# Minibinder substitutions against a Bacillota PRC-barrel protein

The target is a PRC-barrel domain-containing protein from Bacillota, and the sequence used here may be just one domain of it.

Target sequence: MRFVSLQCKDVVNAATGTKIGYVVDVEIDPLCRCIQAIIVERVSAFRLLCVFKGPPTFIIPIENIITIGEDVILVNIEC

Starting minibinder, 75 residues: SDDEVRRRFRMMAERDPDFAREIAGMSPDELADEASEAMKMASSEETRANLKLVRDNPEEFREFVRELVAAANHN

The site centers on a largely hydrophobic, mostly helical stretch of the target, Ser44 to Phe52, and includes nearby strand and loop residues such as Thr18, Lys53 and Cys79. All structures and outcomes here come from computation, not experiment. Each design is compared with the parent sequence, meaning the best one up to that point, and every substitution is in the binder.

## Glu37Asp

Glu37, in helix 3, only grazes target Ala45. The predicted result of Glu37Asp is a setback.

Aspartate keeps the same faint contact, so the interface does not explain the loss. Its lower helix propensity may contribute.

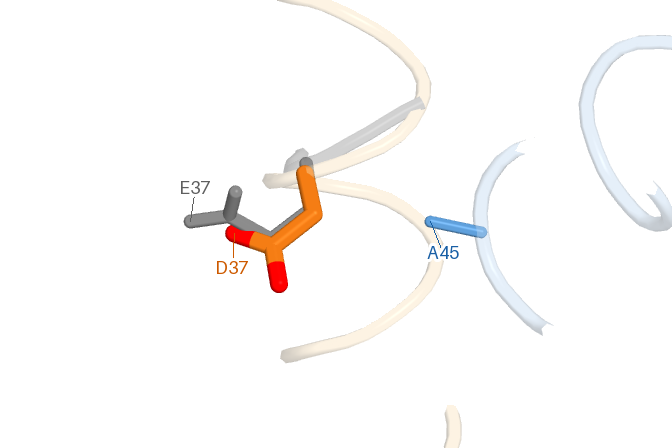
Glu37Asp beside target Ala45, with the old side chain in gray, the new one in orange and target residues in blue. Here and below, any dashes link polar atoms that lie close in one sampled model; the discussion ignores those that don't recur across predictions.

## Leu31Met

Leu31, also in helix 3, brushes target Leu48. Leu31Met leaves the modelled hold on the target much looser than the parent's.

The variant cannot be placed reliably on the target. So light a contact hardly accounts for this, and leucine may instead support the binder's own packing.

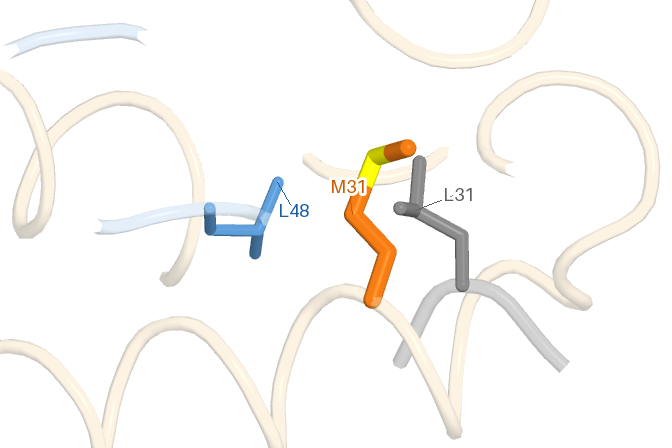
Leu31Met near target Leu48.

## Ser44Asp

The binder's Ser44, in a loop, hydrogen bonds backbone to backbone with target Cys79. In a word, the prediction for Ser44Asp is worse.

Asp44 forms a salt bridge with target Lys53, which binder Thr47 now also packs against. However, binder positions 43 and 44 both lose their backbone pairing with Cys79, which is probably worth more than the new charge pair.

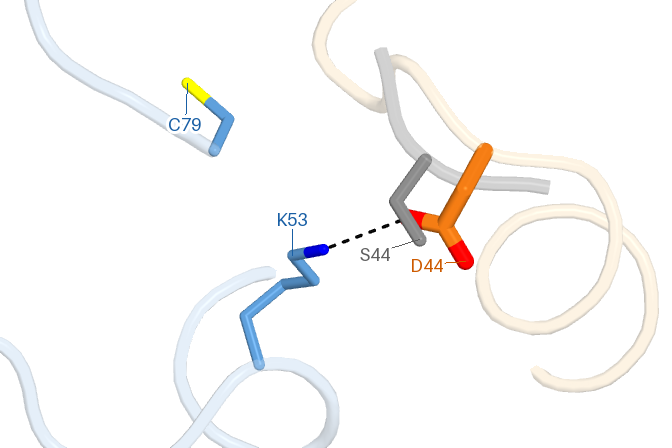
Ser44Asp with target Lys53 and Cys79.

## Phe9Arg

Phe9, in helix 1, rests against target Leu48, Val51 and Phe52. Predicted affinity following Phe9Arg turns out far lower.

No dependable binding pose emerges. Arginine likely fails because it puts a charge where an aromatic ring covered a nonpolar patch.

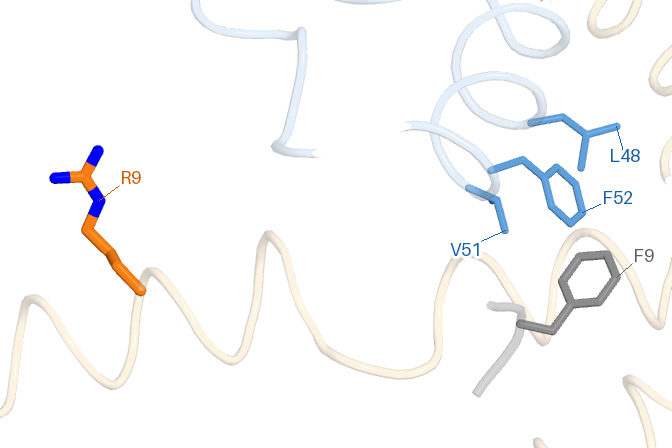
Phe9Arg overlaid on the parent's pose, with target Leu48, Val51 and Phe52.

## Thr47Ile

Thr47, in helix 4, makes only glancing contact with target Leu49 and Phe52. For the Thr47Ile variant, computed affinity improves.

Ile47 packs against target Phe52 and Lys53, and binder Ala42 gains contact with target Leu49. Trading a hydroxyl for more hydrocarbon probably suits the aromatic ring and the nonpolar stem of the lysine. This design becomes the parent sequence.

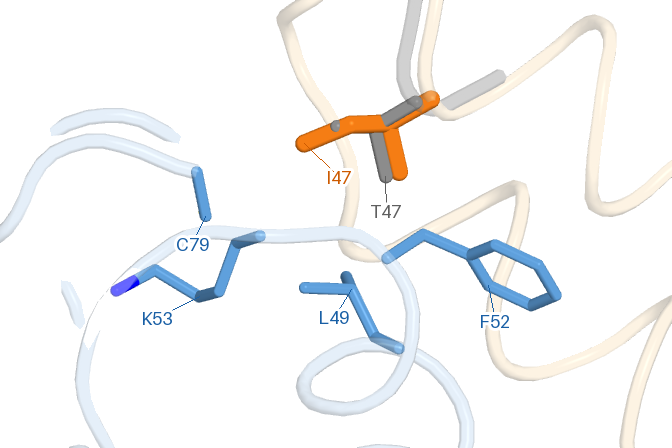
Thr47Ile among target Leu49, Phe52, Lys53 and Cys79.

## Phe19Leu

Phe19, in helix 2, lies against target Arg47, Leu48 and Val51. The prediction for Phe19Leu amounts to a major setback.

The modelled complex becomes uncertain. Leucine is still hydrophobic, which suggests that this position needs the ring's size or flat face.

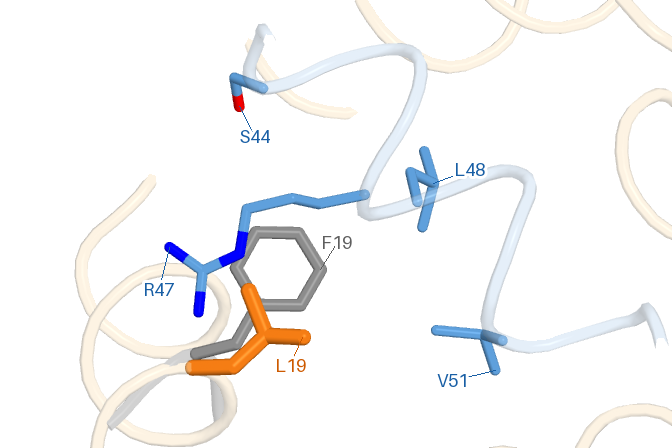
Phe19Leu overlaid on the parent's pose, with target Ser44, Arg47, Leu48 and Val51.

## Asp18Glu and Phe19Leu

Asp18 has no lasting contact with the target, while its neighbor Phe19 covers target Arg47, Leu48 and Val51. Together, Asp18Glu and Phe19Leu greatly loosen the predicted hold.

Again there is no trustworthy pose. Phe19Leu does this on its own, and Asp18Glu does not rescue it.

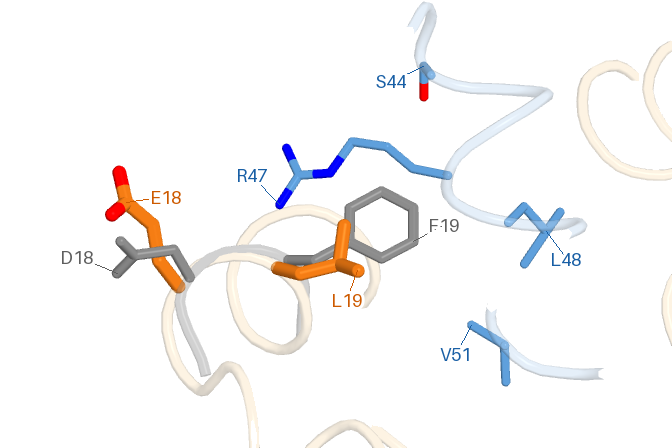
Asp18Glu and Phe19Leu overlaid on the parent's pose, with target Ser44, Arg47, Leu48 and Val51.

## Leu31Arg and Ala35Met

Leu31 and Ala35, a turn apart in helix 3, each lightly touch target Leu48. Put briefly, the pair is predicted to be much worse.

The binder finds no convincing placement. Added charge or bulk could disturb packing near Leu48, though the two effects cannot be separated.

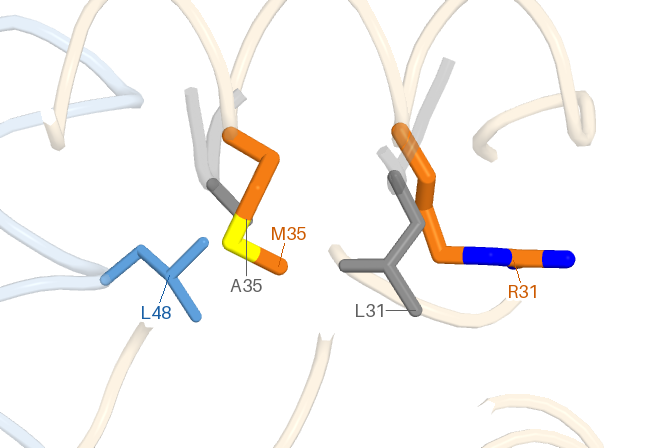
Leu31Arg and Ala35Met overlaid on the parent's pose, near target Leu48.

## Arg8His

Arg8, in helix 1, packs against target Val51 and Phe52 and hydrogen bonds to the backbone of Lys53. Computed affinity following Arg8His is about unchanged.

His8 keeps the packing and bonds to the Val51 backbone instead, apparently an even trade. Binder Ile47 and Leu51 also pick up target Leu49. The parent sequence keeps arginine.

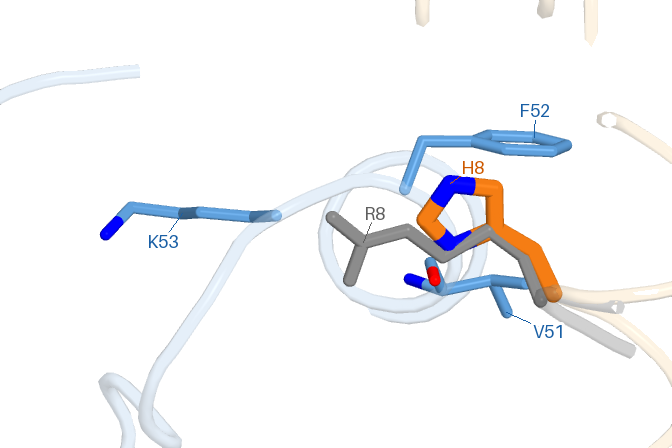
Arg8His with target Val51, Phe52 and Lys53.

## Asp18Glu

Here Asp18, the helix 2 residue with no steady target partner, changes alone. For this variant, predicted affinity roughly holds steady.

Glu18 also stays clear of the target, as fits a neutral result, although binder Glu34 gains a hydrogen bond to target Ser44. The substitution is not carried forward.

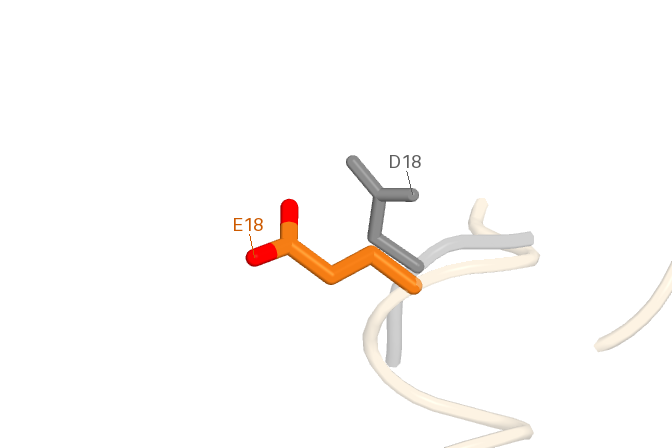
Asp18Glu, with no target residue close enough to be drawn.

## Arg8Trp and Ala38Phe

Arg8 contacts target Val51, Phe52 and the Lys53 backbone, and Ala38, in helix 3, sits against target Ala45 and Leu49. The computed outcome for the pair is a large setback.

The pose is no longer well defined. Phenylalanine may not fit the space that alanine occupies, but tryptophan could equally be responsible.

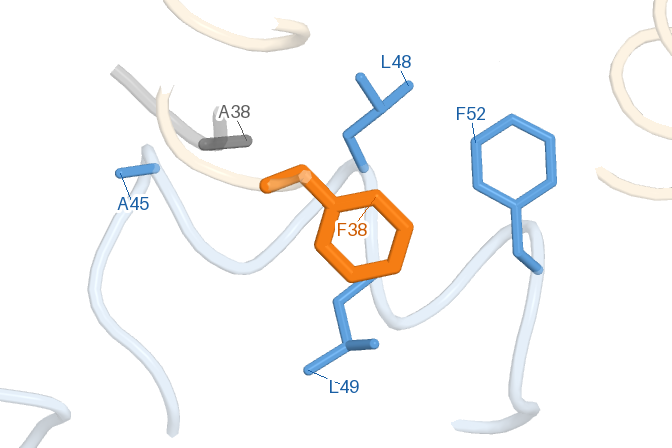
Ala38Phe with target Ala45, Leu48, Leu49 and Phe52.

## Arg8Ile

This design changes only Arg8, with its packing on target Val51 and Phe52 and its bond to the Lys53 backbone. Arg8Ile leaves the expected hold far looser.

No reliable complex is modelled. Unlike arginine and histidine, isoleucine has no side-chain group that can hydrogen bond to the target backbone, which may be what this position requires.

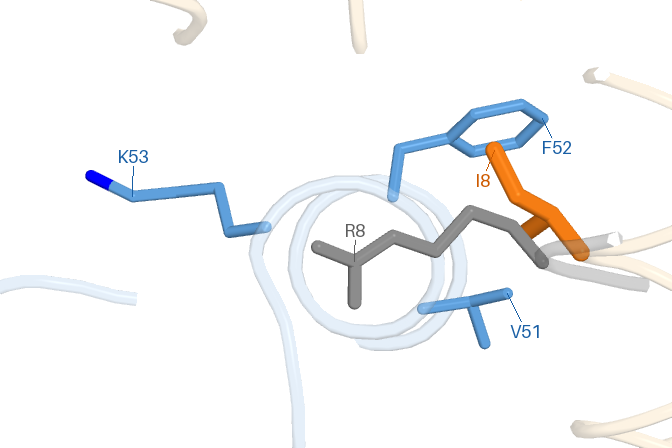
Arg8Ile with target Val51, Phe52 and Lys53.

## Glu37Phe

Glu37 is marginal to the interface, just reaching target Ala45. In short, Glu37Phe is predicted to be far worse.

Its position on the target is unresolved. Both a shorter acid and an aromatic ring fare worse than glutamate here, for reasons the contacts do not reveal.

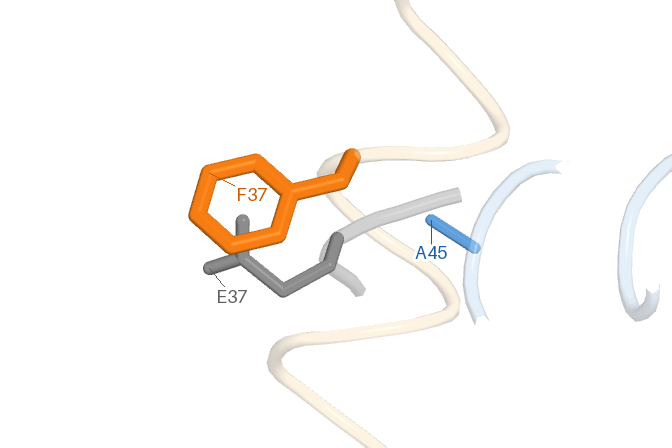
Glu37Phe beside target Ala45.

## Asp16Leu and Leu51Ile

Asp16, in a loop, forms a salt bridge with target Arg47, and Leu51, in helix 4, packs against target Leu48 and Phe52. Modelled affinity following the two substitutions is much lower.

The variant has no credible pose. Removing the acid and reshaping a hydrophobic contact are both plausible causes, and neither is tested alone.

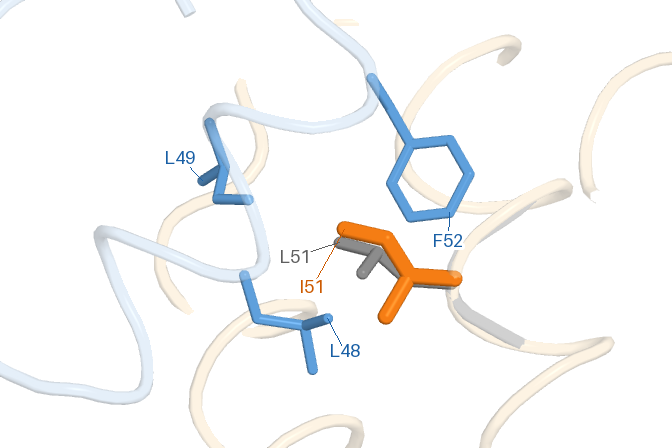
Leu51Ile overlaid on the parent's pose, with target Leu48, Leu49 and Phe52.

## Ala38Ser

Ala38 presents its methyl group to target Ala45 and Leu49. For the Ala38Ser variant, predicted affinity declines sharply.

The binding mode becomes uncertain, perhaps because a hydroxyl is costly to bury here. Along with the design containing Ala38Phe, this is consistent with a snug, nonpolar spot.

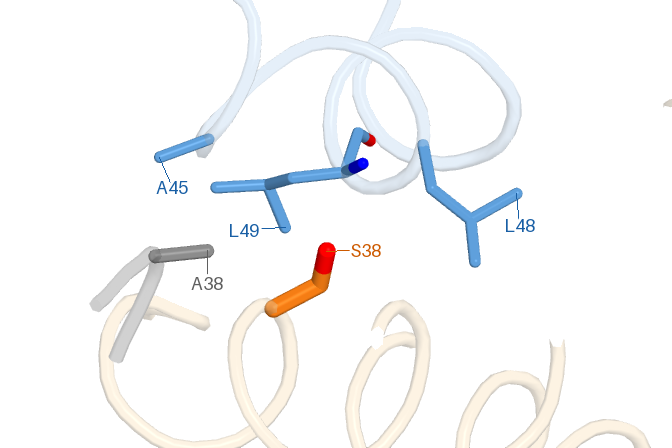
Ala38Ser with target Ala45, Leu48 and Leu49.

## Glu34Leu and Pro58Ala

Glu34, in helix 3, hydrogen bonds to the backbone of target Ala45, while Pro58, in helix 5, has no steady target contact. The predicted result for the pair is an improvement.

Leu34 packs against target Ser44, Ala45 and Leu48, and Ala58 stays off the interface. Binder Ile47 and Leu51 gain target Leu49 as Ala38 and Ala42 lose it, and binder Phe9 loses target Phe52. Leucine's nonpolar packing is a plausible source of the gain, but an effect of Pro58Ala on the fold cannot be excluded. Both substitutions are kept.

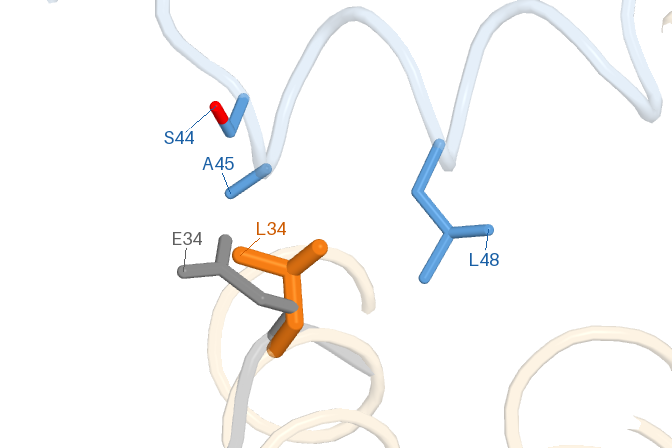
Glu34Leu with target Ser44, Ala45 and Leu48.

## Resulting design

The best design overall combines Glu34Leu, Thr47Ile and Pro58Ala. It is predicted to bind far better than the starting minibinder, and its interface is modelled with confidence.

Final sequence: SDDEVRRRFRMMAERDPDFAREIAGMSPDELADLASEAMKMASSEEIRANLKLVRDNAEEFREFVRELVAAANHN

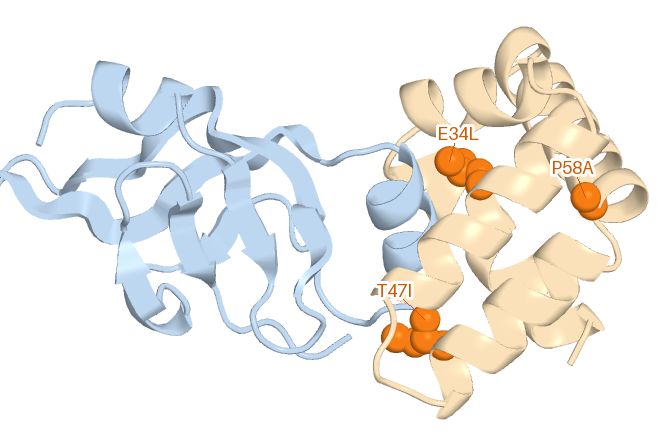
The final complex, with the target in pale blue, the binder in pale orange and side chains that differ from the start as orange spheres.

## What the target wants

The predictions favor nonpolar cover over target Ala45, Leu48, Leu49, Val51 and Phe52. On the binder, that means phenylalanine at 9 and 19, isoleucine at 47, alanine at 38 and probably leucine at 34 and 51. Binder Val5, Met12, Met41 and Val54 extend this surface in the model but are untested.

Around that patch, the favored designs keep a side chain at binder position 8, arginine or histidine, that both packs and hydrogen bonds to the target backbone. They also keep binder Asp16 and Glu22 facing target Arg47, and the backbone of binder residues 43 and 44 paired with target Cys79.

The predictions argue against charge at binder position 9, leucine at 19, isoleucine at 8, a hydroxyl at 38, and trading the Cys79 pairing for a salt bridge. Binder Leu31 and Glu37 also appear best left alone, despite how little of the target they touch.